Interviewer: The target is a Peptidase C39-like domain-containing protein from Alphaproteobacteria, possibly one domain of it: MTRFTIHDADRAHDEWGANCGPGALAAIMDMTLDEVKPIMLAVGFEGRRYTNPAMMNAALRIVGKPWRKIGANWPDYGLVRVQWEGPWTQPGVPMAARYRYTHWIGHFQGRTSRGVFDINCMNNGTGGCALADWERVIAPLLCANYPRATGGWHVTHAIEVERKAEAG
The binder is a 63-residue minibinder, and it starts as: DDEDVEAQLSAHKSALKSISSSDDLSYSIRPSRRKGRYFFNIKLKSKKTGEILYKIRIYPIEI

Predicted complex (target, then binder):
Amino acid sequence: MTRFTIHDADRAHDEWGANCGPGALAAIMDMTLDEVKPIMLAVGFEGRRYTNPAMMNAALRIVGKPWRKIGANWPDYGLVRVQWEGPWTQPGVPMAARYRYTHWIGHFQGRTSRGVFDINCMNNGTGGCALADWERVIAPLLCANYPRATGGWHVTHAIEVERKAEAG
Amino acid sequence: DDEDVEAQLSAHKSALKSISSSDDLSYSIRPSRRKGRYFFNIKLKSKKTGEILYKIRIYPIEI
């Protein structure tokens, strides 16, 4: 259960449009929209309405909880950025274009399953779904936003946040 | 704008057919608009129980 609700997601969409970065950060840090909004504005989110890894790092520094970069591995608790695959990921594509169409999610390892927060899966007011359901249902639907997408995805960046949130 | 919505709707229906290829699932998808921005509401239901298994909102990329 997250304090960032479907009402927060709707308000963020009304204001910013695409907002997966702010939503994922809010979920992992147990924040509402009103709490995460000034942080994302401070790191420049308002202009282009996307969150690159440098902006996410800067936002995490403002929050102040311990975090570390873990490459493209999955965190026990933290943030994951995926790349939707398509012609923009082929060899020879300029580096600036290679990361076209990316997505941020929250991830947490539970006792018996892995859970995901995705702003696109706000079941009856709150986020969270099993990773297996995210992989089978959510990711394919998100890929369909991009007509030239090939249906694949991979992790590009991930951030471990120290696991102390048992009442999330 | 309307052409973009129809193209995206068609793409999502195709993906939903692939996801729900078994006879046990049904889906609905509906575009919605708030304050000039649109999104898609998607439901996947069990045909056996009528239970909503997934309630999904797709917030498309702004141009």
Where on the target does it sit?

Designer: On a surface built mostly from helices. One part is greasy: the target's V137, P140 and L141, which meet L16 and I19 on the binder's first helix and I42 on its second strand. Another is acidic: the target's D10 and D14, which form salt bridges with the binder's R57 and R34. Nearby are the target's H13, N120, D133, R136 and N145. The structures and the binding outcomes alike are computed estimates, and only experiments could confirm them.

Interviewer: Start with L16->Q, on helix 1. True or false: this variant binds the target less tightly than the baseline does.

Designer: True, it is predicted to bind less tightly, so the baseline stays. L16 rests against the target's L141, and Q16 has no steady contact with the target. A polar side chain is probably a poor match for that greasy neighbor. R37 also loses its contacts with the target's H13 and D14 backbone.

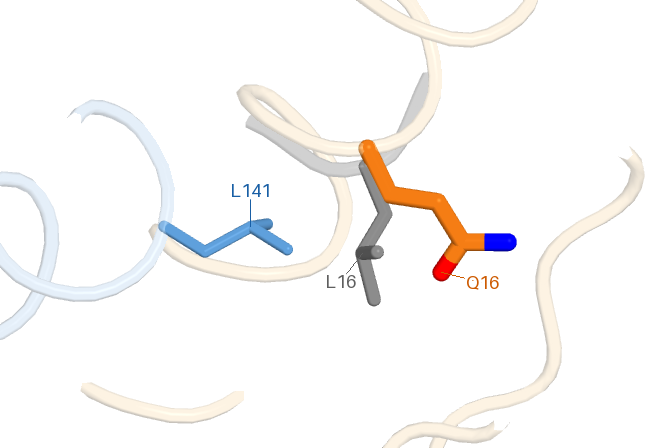
L16->Q close-up, with the old side chain in gray, the new one in orange and the target's L141 in blue. Only one of the repeated predictions is pictured each time, with dashes for its possible hydrogen bonds; some don't hold up in repeat predictions, and the text doesn't count them.

Interviewer: Next is L44->I, on strand 2. True or false: it would outperform the baseline in binding the target.

Designer: False; the two are predicted to tie, and the baseline is kept. Both L44 and I44 only graze the target's V137. The side chains are similar in size and equally greasy, which likely explains the small effect.

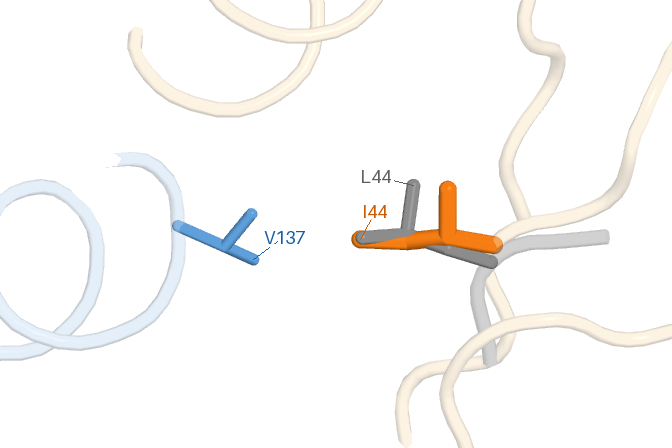
L44->I close-up, with the target's V137.

Interviewer: Y38->F, also on strand 2, removes a hydroxyl. Does it improve binding over the baseline?

Designer: No, predicted binding is on a par, and the baseline doesn't change. Y38 reaches the target's H13 through its backbone, not its ring. F38 loses that hydrogen bond and keeps only a slight touch on H13. The hydroxyl had no contact of its own with the target, so its loss probably costs little.

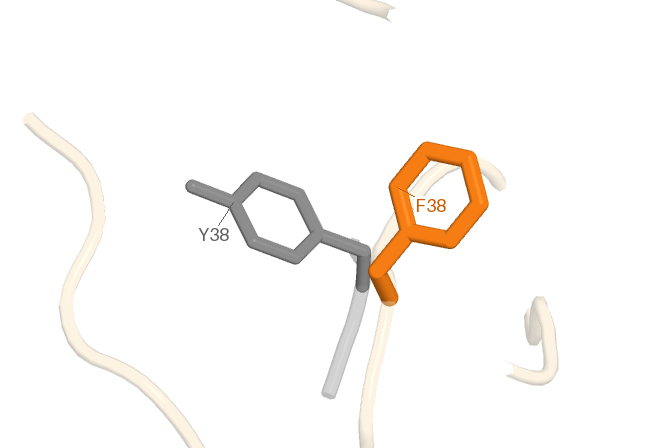
Y38->F close-up, where no target residue is near enough to be drawn.

Interviewer: Y59->W swaps one aromatic for another in the loop after strand 3. True or false: this variant binds less tightly than the baseline.

Designer: False; it is predicted to bind more tightly, and it becomes the new baseline. Y59 touches the target's A9 and H13 and hydrogen-bonds to D10. W59 keeps all of that and adds contacts with I6, N19, I119 and N120, plus a backbone hydrogen bond to N145. The larger aromatic surface likely helps, even though H12 loses its hydrogen bond to N145 and R37 its contacts with H13.

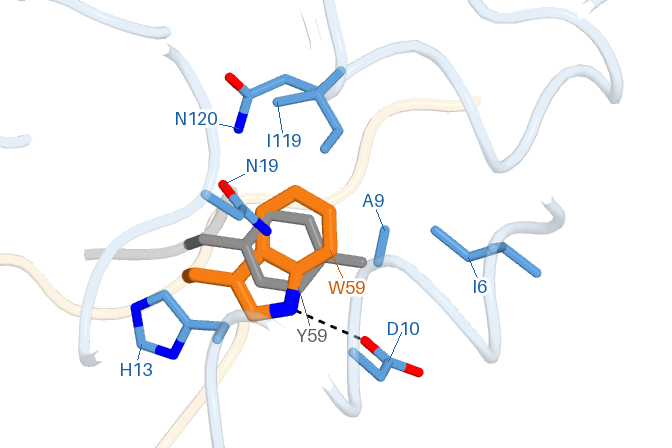
Y59->W close-up, with the target's I6, A9, D10, H13, N19, I119 and N120.

Interviewer: I42->F puts a ring on strand 2. True or false: it would outperform the baseline.

Designer: False; it is predicted to underperform, so W59 remains the only change carried forward. The contacts don't say why. I42 and F42 both press against the target's L141, and K35 even gains a salt bridge with D14.

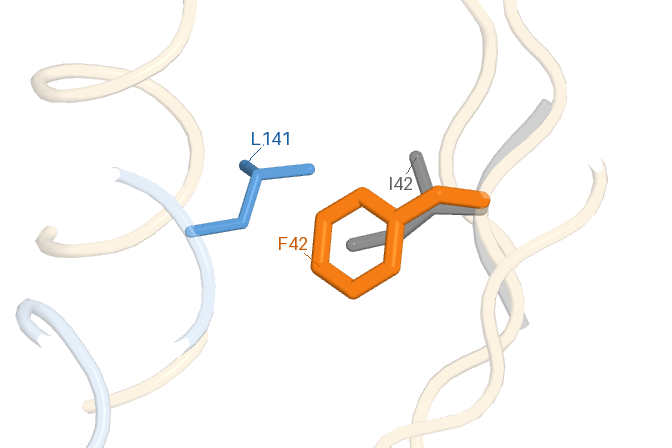
I42->F close-up, with the target's L141.

Interviewer: Now a triple, A11->L/I56->N/R57->K, with one mutation on helix 1 and two on strand 3. Has binding improved over the baseline?

Designer: No, it is predicted to decline by a large margin, and the baseline stays. L11 only grazes the target's A144, as A11 does. N56 keeps contact with N120 but loses I138. K57 keeps the salt bridge with D10 but loses I6 and the backbone hydrogen bonds to N120. Swapping greasy I56 for a polar residue may contribute, but the three mutations can't be separated.

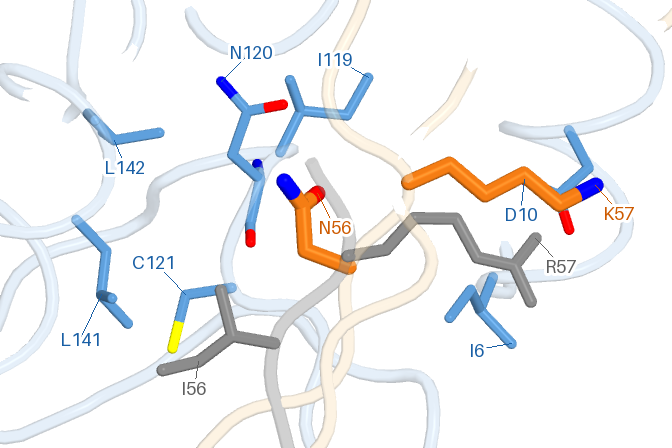
I56->N and R57->K close-up, with the target's I6, D10, I119, N120, C121, L141 and L142.

Interviewer: L44->K/L53->A/P60->M touches strand 2, strand 3 and the last loop. True or false: it binds less tightly than the baseline.

Designer: True, and the predicted drop is large, so this variant is dropped. K44 gains a salt bridge with the target's D133 but sits near R136, which has the same charge. A53 loses a faint touch on N124, and M60 loses P60's contacts with H13. Elsewhere, D23 loses its salt bridge with R136. Crowding positive charge around R136 may hurt, though no single mutation can be blamed.

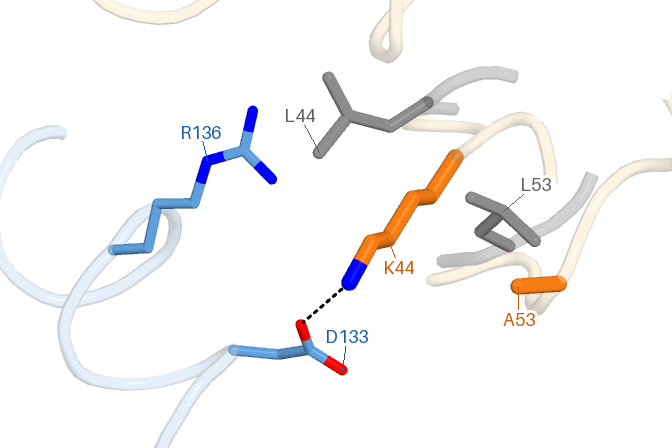
L44->K and L53->A close-up, with the old binder laid onto the new pose and the target's D133 and R136 shown.

Interviewer: R57->H stands alone, on strand 3. True or false: it would outperform the baseline.

Designer: False; it is predicted to underperform, and R57 stays. Arginine forms a salt bridge with the target's D10 and also touches I6. H57 keeps I6 and the backbone hydrogen bonds to N120, but has only a hydrogen bond to D10. Histidine is smaller and less reliably charged, so it is probably a weaker partner for an acid.

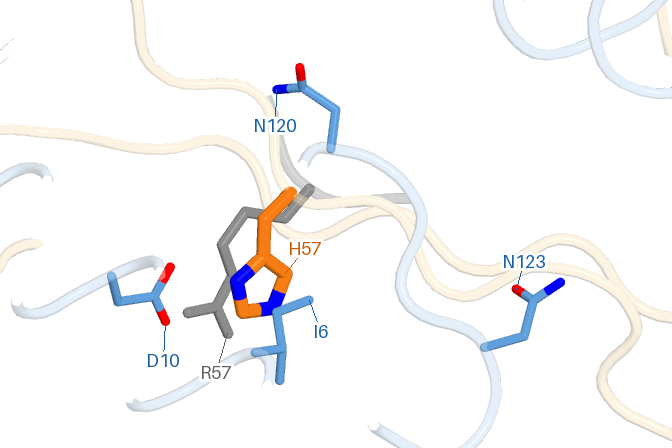
R57->H close-up, with the target's I6, D10, N120 and N123.

Interviewer: Y54->H is on the same strand. Does it improve binding over the baseline?

Designer: Yes, predicted binding improves, and H54 joins W59 in the new baseline. The contacts don't readily explain it. Y54 hydrogen-bonds to the target's D133 and R136, and H54 loses both bonds while still resting against D133 and V137. K35 gains a salt bridge with D14, but that is some way from the mutation.

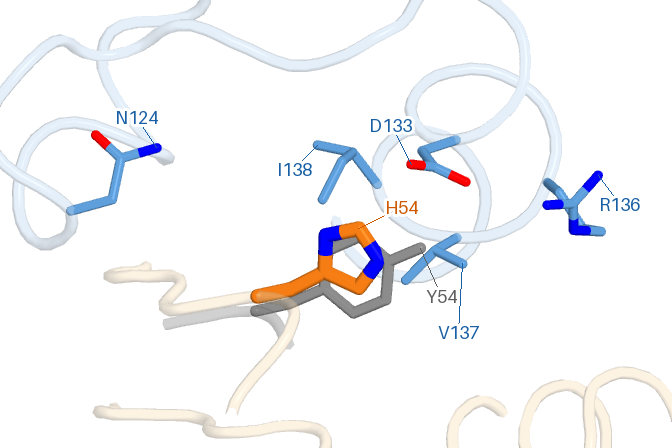
Y54->H close-up, with the target's N124, D133, R136, V137 and I138.

Interviewer: I19->S/P60->A/I63->V combines a helix 1 position with two near the end of the chain. True or false: it binds less tightly than the baseline.

Designer: True, it is predicted to bind less tightly, and the baseline stands. I19 fills against the target's V137, P140 and L141, while S19 reaches only V137. A60 loses P60's contacts with H13, and V63 loses a faint touch on R49. The small, polar serine probably leaves the greasy patch undercovered, but the other two mutations may share the blame.

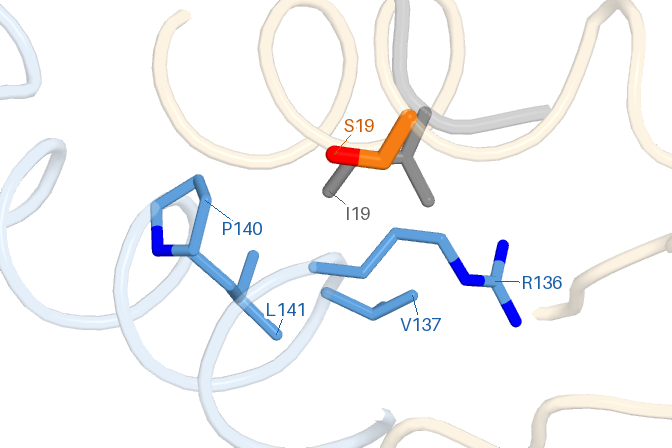
I19->S close-up, with the target's R136, V137, P140 and L141.

Interviewer: A11->D/A15->G/R57->E changes two helix 1 positions and strand 3. True or false: it would outperform the baseline.

Designer: False; it is predicted to fall far short, and the baseline is unchanged. The model can't place this variant reliably, so its new contacts can't be read. In the baseline, R57 pairs with the target's D10. Glutamate would put a negative charge beside an acid, a likely problem, but the result belongs to all three mutations.

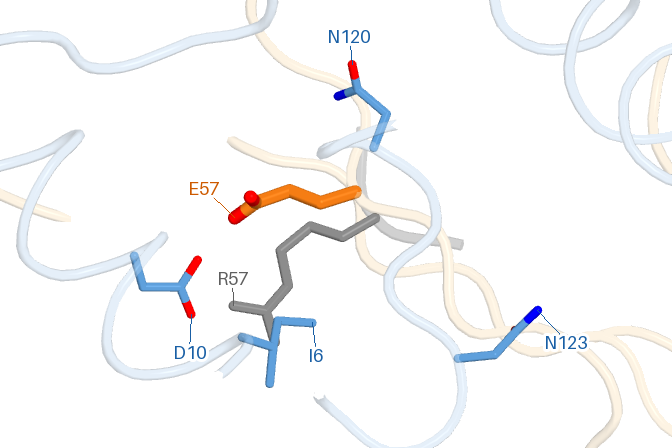
R57->E close-up, with the target's I6, D10, N120 and N123.

Interviewer: L16->M/I19->Q/N41->A has two helix 1 mutations and one on strand 2. Has binding improved over the baseline?

Designer: No, a large decline is predicted, and the baseline holds. M16 still meets the target's L141. Q19 keeps P140 but loses V137 and L141, and A41 loses a faint touch on N123. D23 also loses its salt bridge with R136. Polar Q19 is a plausible weak point on a greasy surface, though the variant doesn't isolate it.

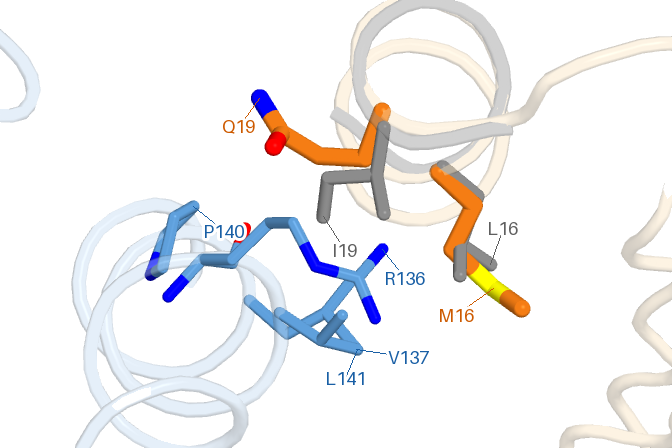
L16->M and I19->Q close-up, with the target's R136, V137, P140 and L141.

Interviewer: Q8->L/I61->P/E62->K pairs the start of helix 1 with the last loop. True or false: it binds less tightly than the baseline.

Designer: False; it is predicted to bind more tightly, and all three mutations enter the new baseline. L8 settles against the target's N145, which Q8 only grazes. P61 keeps Y146 and adds N145. K62 gives up E62's salt bridge with R49 and now sits near a like charge, which looks unfavorable. The added contact around N145 may outweigh that, but the credit can't be divided.

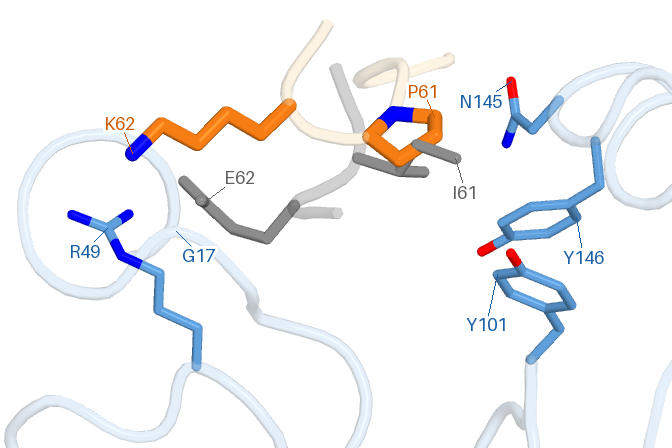
I61->P and E62->K close-up, with the target's G17, R49, Y101, N145 and Y146.

Interviewer: I63->Q changes the last residue. True or false: it would outperform the baseline.

Designer: False; the two are predicted to tie, so I63 stays. Neither side chain has a steady contact with the target, which probably explains why the swap matters so little.

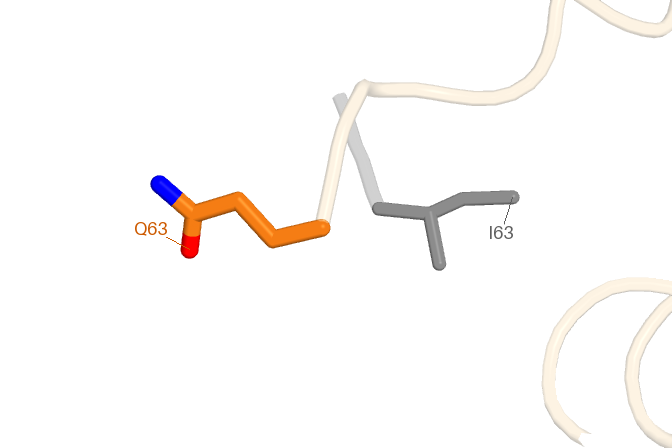
I63->Q close-up, where no target residue is near enough to be drawn.

Interviewer: H12->Q is on helix 1. Does it improve binding over the baseline?

Designer: No, predicted binding is on a par, and H12 is kept. Both side chains hydrogen-bond to the backbone of the target's L141 and to N145. Q12 loses some contact with A144 and N145, but glutamine is also polar and likely does much the same job.

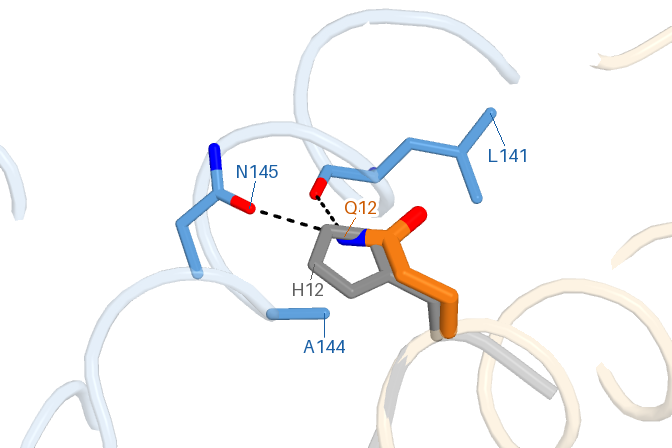
H12->Q close-up, with the target's L141, A144 and N145.

Interviewer: H12->Q/K55->E/P60->S repeats that mutation and adds one on strand 3 and one in the last loop. True or false: it binds less tightly than the baseline.

Designer: True, it is predicted to bind less tightly, and the baseline stays. H12->Q ties on its own, so suspicion falls on K55->E, P60->S or the combination. K55 lies against the target's N123 and N124, while E55 has only a backbone hydrogen bond to N123. S60 loses a faint touch on N145. The contacts don't settle which change matters.

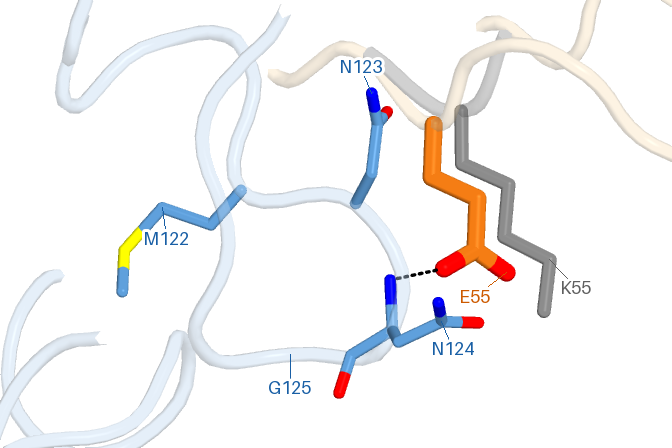
K55->E close-up, with the target's M122, N123, N124 and G125.

Interviewer: Which design is the overall best?

Designer: The current baseline, which carries Q8->L, Y54->H, Y59->W, I61->P and E62->K. It is predicted to bind far better than the starting design: DDEDVEALLSAHKSALKSISSSDDLSYSIRPSRRKGRYFFNIKLKSKKTGEILHKIRIWPPKI

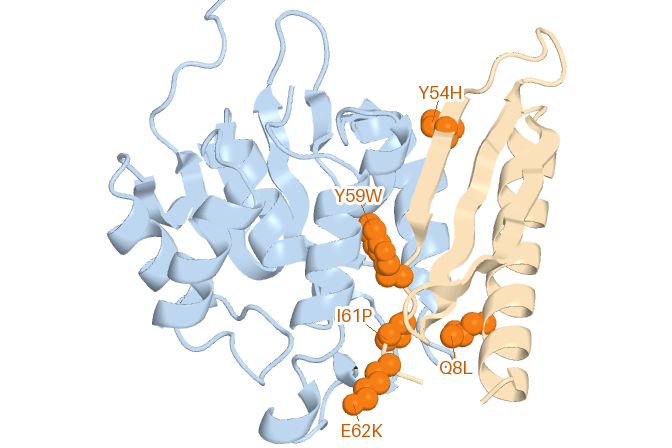
The whole complex, with the target in pale blue, the binder in pale orange and the side chains that differ from the start as orange spheres.

Interviewer: So what does this target want from a binder?

Designer: The predictions favor a large aromatic at 59, where tryptophan beats tyrosine across the target's I6, A9, D10, H13, I119 and N120. They favor arginine at 57 to pair with D10. Histidine alone is weaker there, while lysine and glutamate appear only in combinations that fare far worse.

Against V137, P140 and L141, they favor greasy side chains at 16 and 19. The evidence is direct for L16 over glutamine, but less certain for I19, whose polar replacements always came with other mutations. At 42, isoleucine is favored over phenylalanine. At 44, leucine and isoleucine tie, and lysine is suspect.

Histidine is favored over tyrosine at 54, for reasons the contacts leave open. L8, P61 and K62 are favored as a set. Position 12 accepts histidine or glutamine, and positions 38 and 63 tolerate the single swaps tried.

The things to avoid are polar residues facing the greasy patch and, more tentatively, negative charge beside D10 or extra positive charge beside R136. Changes at 56 and 60 also deserve caution, since they appear only in variants predicted to be weaker.